Shaping a nanobody against a Marchantia SKP1 protein

The target is an SKP1 component POZ domain-containing protein from Marchantia polymorpha, possibly a single domain of it. Its site combines a largely hydrophobic helical surface with a loop bearing a proline and a tyrosine.

Target sequence: MDRKAADNNKTMDAEMKVNMVRLMSSDGEIFELEEEAASQSQAIKSLIETLGTDEPIQLPYVSRKILATMVRICKSKLESQNLLKRSNQKS

Starting binder, a 115-residue nanobody: QVQLQESGGGLVQPGGSLRLSCAASGSTAGVIAFGWYRQPPGKQREWVATISNGGKPFYADSVKGRFAISRDNAKNTVYLQMNDLKPEDTAVYYCNAFELWDMSWGQGTQVTVSS

Computed backbone of the complex, before any changes:
């Protein structure tokens, strides 16, 4: 009758509180990515801290193509950072 | 590193005008755009206007037709001409410089629109 194996110490519920950021290009296209990835750009990190994330962050001076490239680089930087952390832990 | 200094804020009556200035110094070669943001009392900072390094202006809907952003490249200074001011324009106005991977903010200048 005691179901300790079904306890709720898993972080699934915390992970479902997704910190997503929406960025809007000059063309009006919306790019959505995790806040941690967006924060790989200090410029975007500053906007997140200043404006919050409740509304899309407008970047009317950044074209759709450039913003897509920024988003791709941000995700790549986060992936590289995560791989480096795993390497440093395996010494 | 870009340093920004705002000036020109003050108290003005409804319907009045003010011109804000933002003097930029330091390494400005990488700046894609300069912008103005504002933080009304008790609210989040919000975008007002941006001017690209090519001189193209952009405005939030709430200020279109009343505000004009411009730039003097020789003085490294960005201006915000604010006309037909309304009480809802009351805020601290911040200048910023956007680089693709970094951003700089000024300290802000207070604009108060009140009778």
């Amino acid at each position: 009758m005691d179901r300790k194996a079904a306890d709720n110490n898993k972080t699934m519920d915390a992970e479902m509180k997704v910190n997503m950021v929406r960025l809007m290009s000059s063309d009006g296209e919306i790019f959505e990515l995790e806040e941690e990835a967006a924060s790989q750009s200090q410029a975007i990190k500053s906007l997140i801290e200043t404006l919050g994330t409740d509304e899309p962050i407008q970047l009317p001076y950044v074209s759709r193509k450039i913003l897509a490239t920024m988003v791709r680089i941000c995700k790549s930087k986060l992936e590289s950072q995560n791989l480096l952390k795993r390497s440093n832990q395996k010494s | 590193q870009v340093q920004l200094q705002e000036s020109g804020g003050g108290l003005v009556q409804p319907g009045g005008s003010l011109r804000l200035s933002c003097a930029a110094s330091g390494s400005t070669a990488g700046v894609i755009a300069f912008g103005w943001y504002r933080q009304p009392p008790g609210k989040q900072r919000e975008w007002v206007a941006t001017i690209s390094n090519g001189g193209k202006p952009f405005y939030a809907d709430s200020v279109k037709g009343r505000f004009a952003i411009s730039r003097d490249n020789a003085k490294n200074t960005v201006y915000l001409q604010m006309n037909d001011l309304k009480p809802e324009d009351t805020a601290v106005y911040y200048c910023n410089a956007f680089e693709l991977w970094d951003m700089s903010w000024g300290q802000g200048t207070q604009v108060t629109v009140s009778s």

Residues are numbered sequentially along each chain, not by an antibody scheme. The binder's CDR3 and nearby framework meet the helices, while all three CDRs reach the loop around target P60 and Y61. Each trial modifies the parent sequence, the best design so far. All structures and binding effects here are model predictions, and experiments might show something different.

1. A33I/D102S changes a CDR1 alanine lying against target Y61 and a CDR3 aspartate grazing target Q42 and A43. Carrying this pair, the modelled complex appears far less stable than the parent's. The variant has no reliable placement, so contacts cannot tell us which substitution matters.

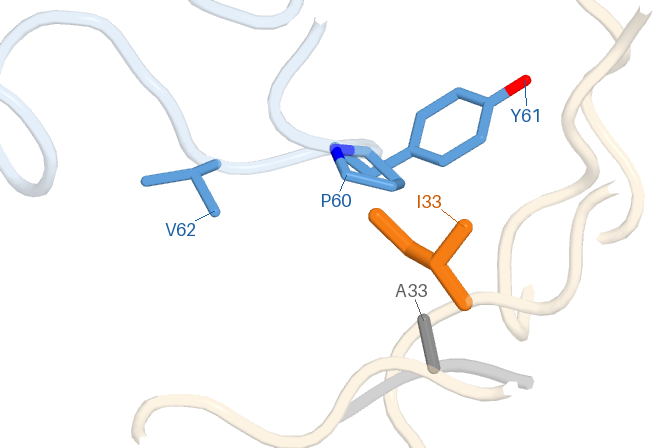
A33I near target P60, Y61 and V62, with the old side chain gray, the new one orange and target residues blue. These views use one predicted model apiece and draw its polar contacts as dashes; the text counts only contacts that most of the models share.

2. F98I/E99D/L100F/W101G rewrites much of CDR3. F98 contacts target A43, L59, Y61 and V62, E99 brushes target A43, and L100 meets target I66 and M70. W101 rests on target S41, M70, I73 and C74 and shares a backbone hydrogen bond with target Q42. When you put these substitutions into the binder, predicted affinity falls sharply. No clear pose emerges, and stripping away the large tryptophan ring plausibly contributes.

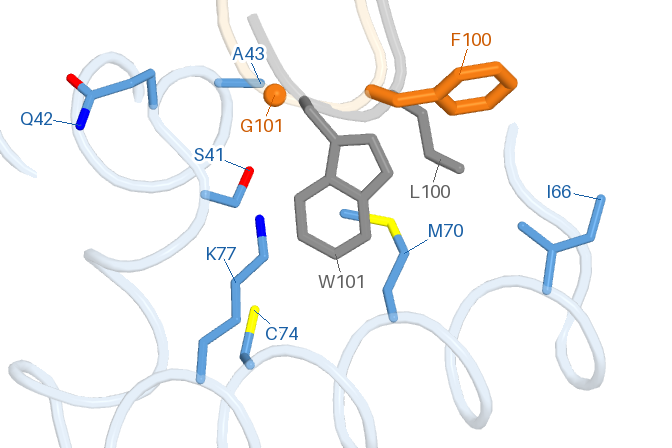
W101G and L100F, overlaid on the parent's pose, near target S41, I66, M70 and C74.

3. L100N/W101Y replaces the two residues that share target M70. Introducing the pair greatly lowers predicted affinity. The binder's position becomes uncertain; a polar amide and a smaller, hydroxyl-bearing ring probably suit this hydrophobic patch poorly.

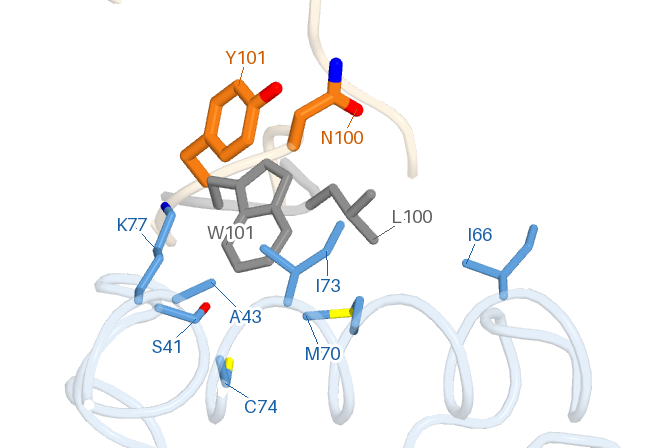
W101Y and L100N, overlaid on the parent's pose, near target I66, M70, I73 and C74.

4. F98I/D102G changes the ring between target A43 and the target loop, plus the aspartate beside target Q42. In the modelled complex, this variant binds less favorably than the parent sequence. Its contacts are unresolved, though glycine may make CDR3 too flexible.

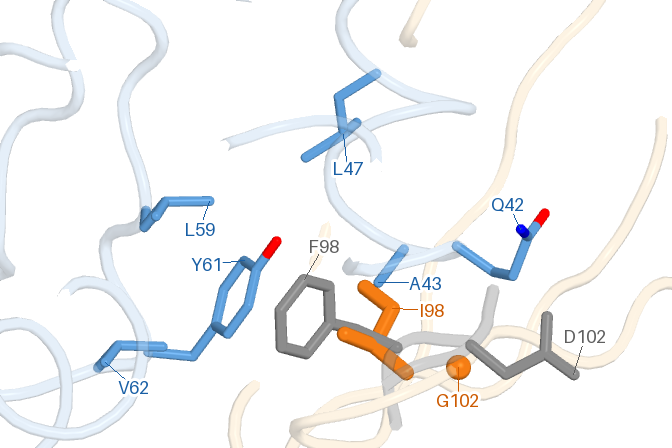
F98I and D102G near target Q42, A43, L59 and V62.

5. A33Y alone replaces the methyl group against target Y61 with an aromatic side chain. All told, the variant is predicted to bind more weakly. It finds no dependable pose, perhaps because there is little room here.

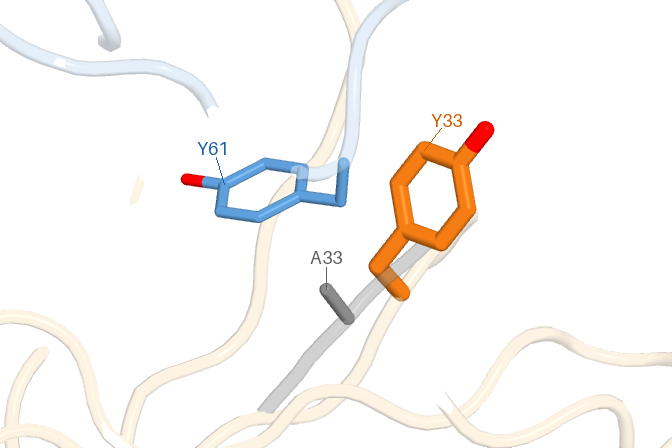
A33Y beside target Y61.

6. I32V/T50L changes two neighbors of target Y61: binder I32 skims it, and binder T50, in CDR2, presses against it. With both substitutions, the computed complex appears much less stable. No trustworthy contacts are available to explain why such modest changes cost so much.

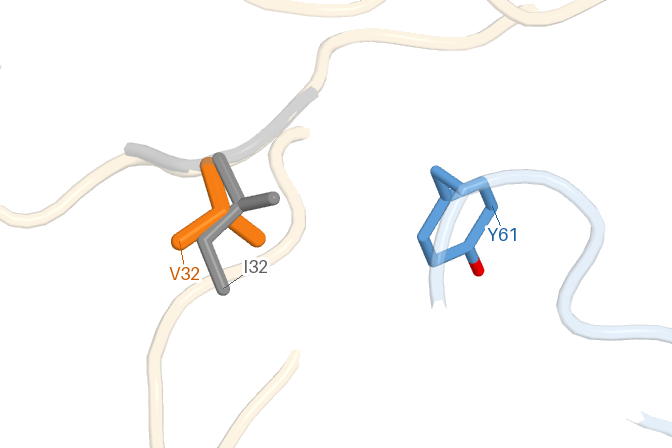
I32V, overlaid on the parent's pose, beside target Y61.

7. A33M/T50R/F58L/F98H surrounds the target loop, where binder F58 touches target P60 and the other three touch target Y61. When you make all four changes, expected affinity falls. The pose is uncertain, but crowding at binder position 33 would agree with trial 5.

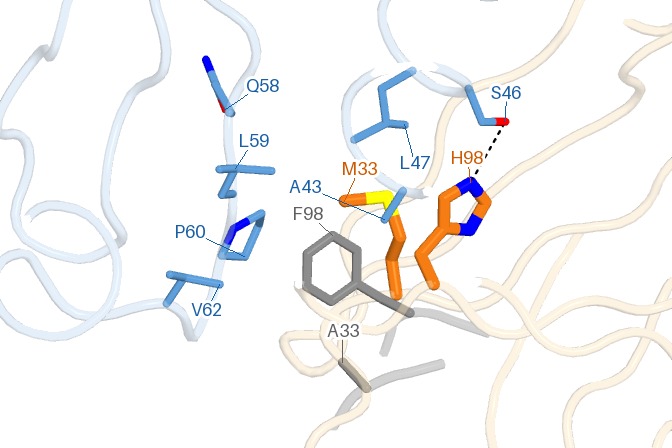
F98H and A33M near target A43, L59, P60 and V62.

8. T50W/F58M changes the CDR2 residues lying against target Y61 and P60, respectively. Introducing the pair raises predicted affinity, and both substitutions enter the parent sequence. W50 covers target P60 and Y61 and makes a backbone hydrogen bond to the latter. That tyrosine also gains packing from binder M58 and S52 and a backbone hydrogen bond from binder K56, while binder F98 trades it for target P60. The broad indole and flexible methionine may together fit the loop more closely.

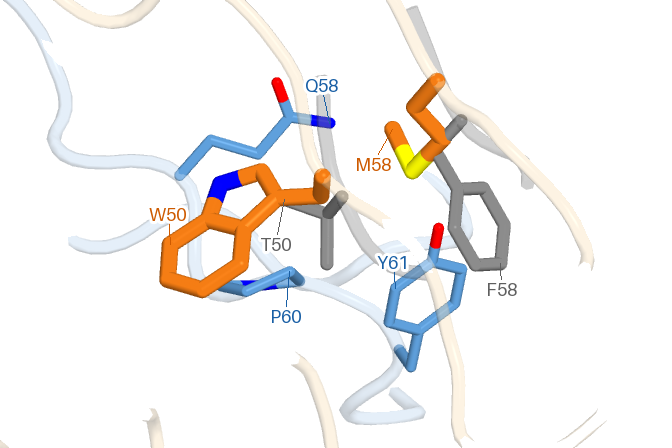
T50W and F58M near target Q58, P60 and Y61.

9. W50L/W101Y replaces one tryptophan on target P60 and Y61 and another on target M70, I73 and C74. In the model, the variant binds far less favorably than the parent sequence. It lacks a settled pose, possibly because both patches lose a broad packing surface at once.

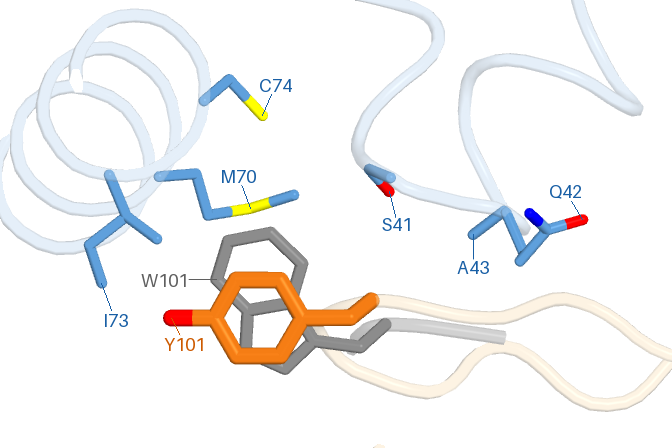
W101Y near target S41, M70, I73 and C74.

10. L100R/D102M changes the leucine on target I66 and M70 and the aspartate skirting target Q42 and A43. Overall, the variant is predicted to bind much more weakly. R100 keeps target M70 but loses I66, M102 remains peripheral, and binder F98 lets go of target P60. Placing a charge on the hydrophobic helix is the likeliest cost.

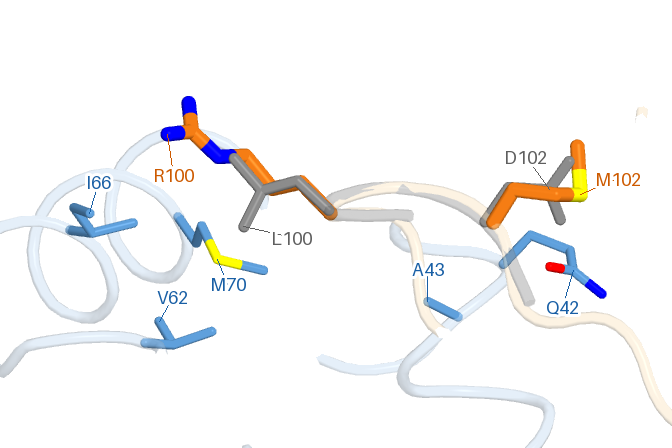
L100R and D102M near target Q42, A43, I66 and M70.

11. I32F/S52D/P57R/D102P spans all three CDRs. S52 contacts target Y61, including through a backbone hydrogen bond; I32 and P57 only graze that tyrosine, and D102 grazes target Q42 and A43. Carrying these substitutions, the modelled complex appears far less stable. Its geometry is unresolved, though removing one proline and adding another could reshape the binder's loops.

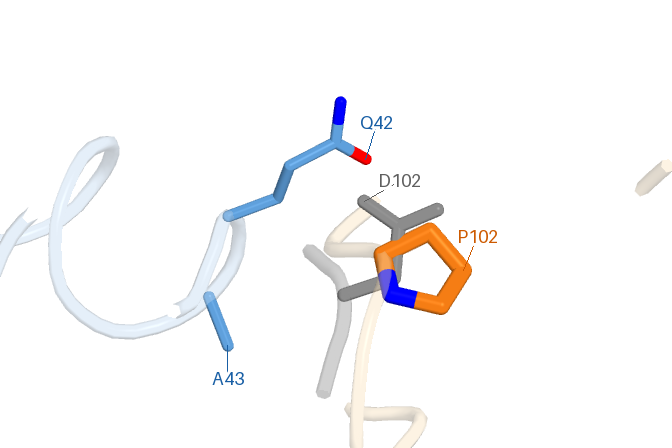
D102P beside target Q42 and A43.

12. W50F/I51F/L100Y/W101V alters W50 on the target loop, I51 at the fringe of target Y61, and the pair around target M70. When you put these into the binder, predicted affinity drops steeply. No convincing pose results, and shrinking both tryptophans may sacrifice packing, as in trial 9.

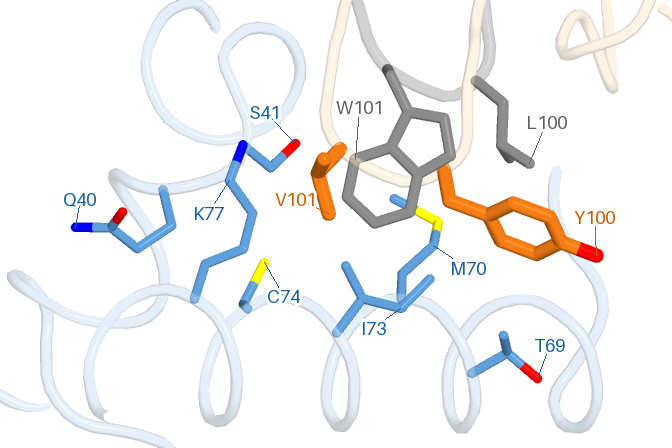
W101V and L100Y near target S41, M70, I73 and C74.

13. I51L exchanges a residue in marginal contact with target Y61 for its isomer. Introducing it keeps predicted affinity about the same, and the parent sequence retains isoleucine. The leucine is equally marginal, which probably explains the tolerance, although binder W101 loses a backbone hydrogen bond to target A43.

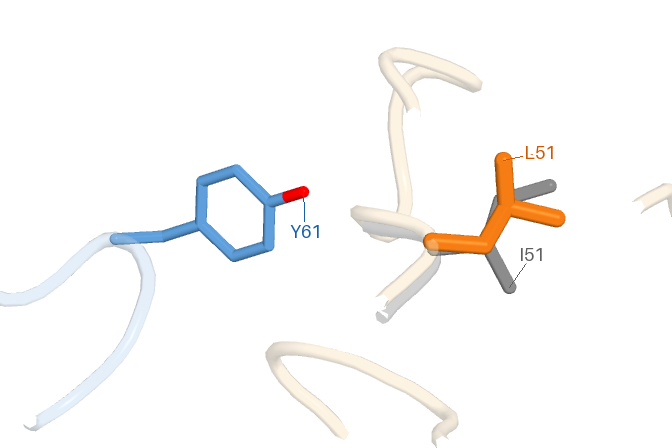
I51L beside target Y61.

14. L100E/W101Y/D102V/M103T changes the pair around target M70, the aspartate near target Q42, and a methionine against target A43, S46 and L47. In the computed complex, the variant binds much less favorably. It cannot be placed reliably; added charge and polarity facing the helices are plausible causes.

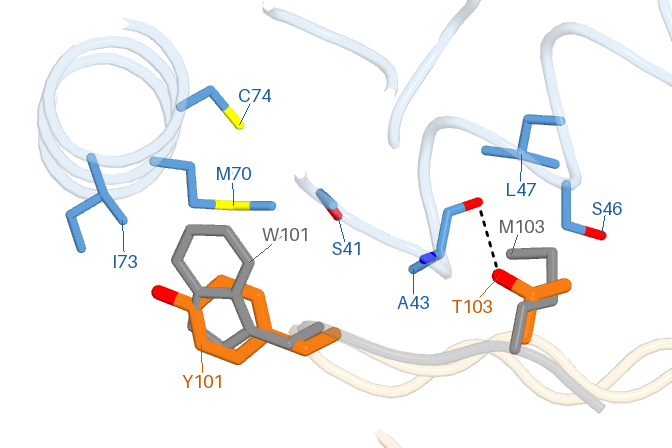
W101Y and M103T near target A43, L47, M70 and I73.

15. M103I changes only that methionine on target A43, S46 and L47. All told, the variant is predicted to bind far more strongly, and it becomes the parent sequence. I103 keeps target A43 and L47 but gives up S46, so added contacts do not explain the gain. A stiffer, branched side chain may fit more snugly and lose less freedom on binding.

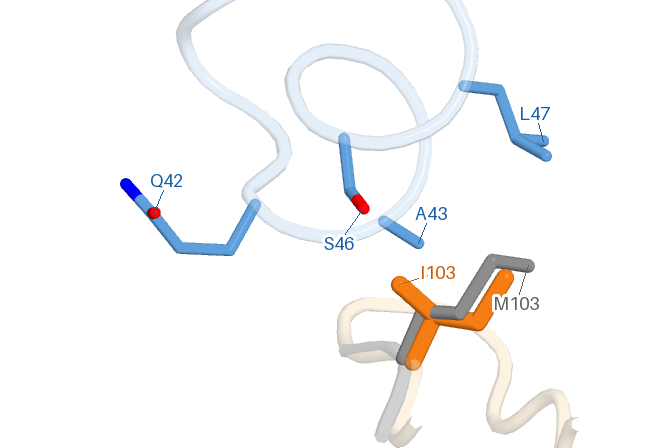
M103I near target A43, S46 and L47.

16. F98K replaces the ring now touching target A43, L59, P60 and V62. Carrying the lysine, the predicted complex appears far less stable than the parent's. No firm pose is found, probably because a positive charge is costly to bury among these nonpolar residues.

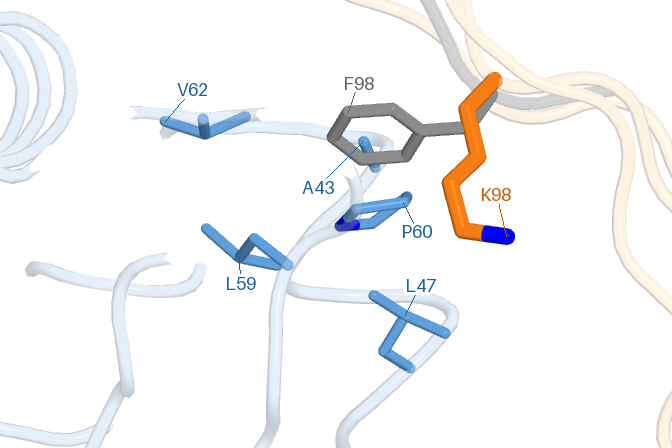
F98K, overlaid on the parent's pose, near target A43, L59, P60 and V62.

17. I51W/N53D/G55N/F98N changes the same ring and three CDR2 residues: I51 brushes target Y61, while N53 and G55 have no lasting target contact. When you make these substitutions, predicted affinity rises, and all four are kept. N55 now rests against target Y61, W51 stays peripheral, and D53 remains out of steady contact. N98 retains only target P60, binder Y37 and W105 lose target L47, and binder W50 loses target L59. The new tyrosine contact may help offset these losses, but no single substitution can be credited.

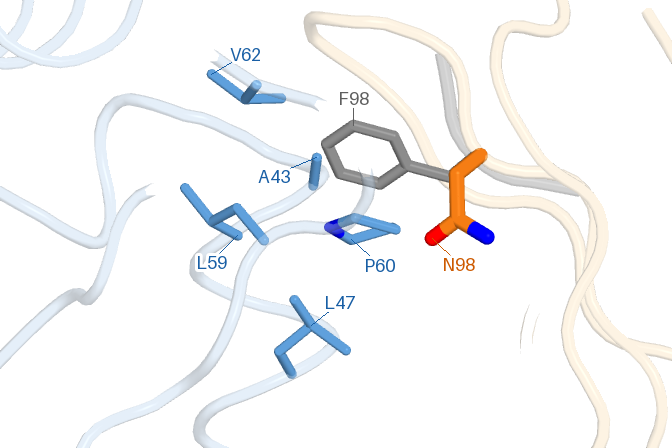
F98N near target A43, L47, L59, P60 and V62.

The best design comes from trial 17. It carries T50W/I51W/N53D/G55N/F58M/F98N/M103I, has a confidently modelled interface, and is predicted to bind far better than the starting nanobody.

Final sequence: QVQLQESGGGLVQPGGSLRLSCAASGSTAGVIAFGWYRQPPGKQREWVAWWSDGNKPMYADSVKGRFAISRDNAKNTVYLQMNDLKPEDTAVYYCNANELWDISWGQGTQVTVSS

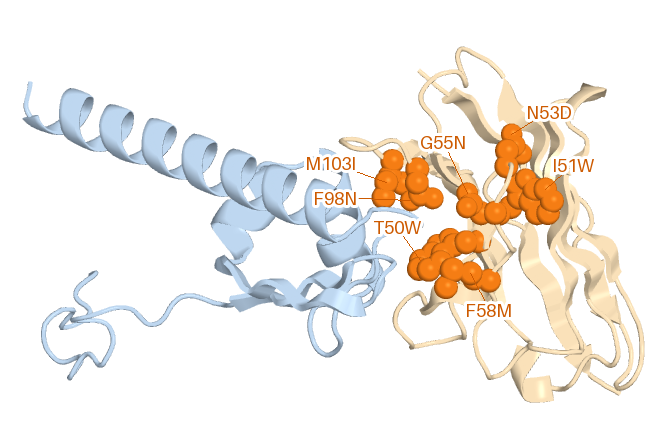
The final complex, with the target pale blue, the binder pale orange and side chains that differ from the start as orange spheres.

Against the target's helices, the predictions favor hydrophobic side chains: binder L100 on target I66 and M70, W101 on target M70, I73 and C74, and I103 on target A43 and L47. Only the isoleucine's benefit is isolated by a single substitution. Framework residues Y37, R45 and W105 extend the interface across target S46, T50 and L51.

Around target P60 and Y61, the predictions favor a small residue at binder position 33 and tryptophan at 50 paired with methionine at 58, supported by binder S52, N55 and K56. Binder position 98 accepts phenylalanine or, alongside the accompanying CDR2 changes, neutral asparagine. The predictions argue against bulk at 33 and lysine at 98 and, on the evidence of combined substitutions, against charge at 100 or shrinking W50 or W101.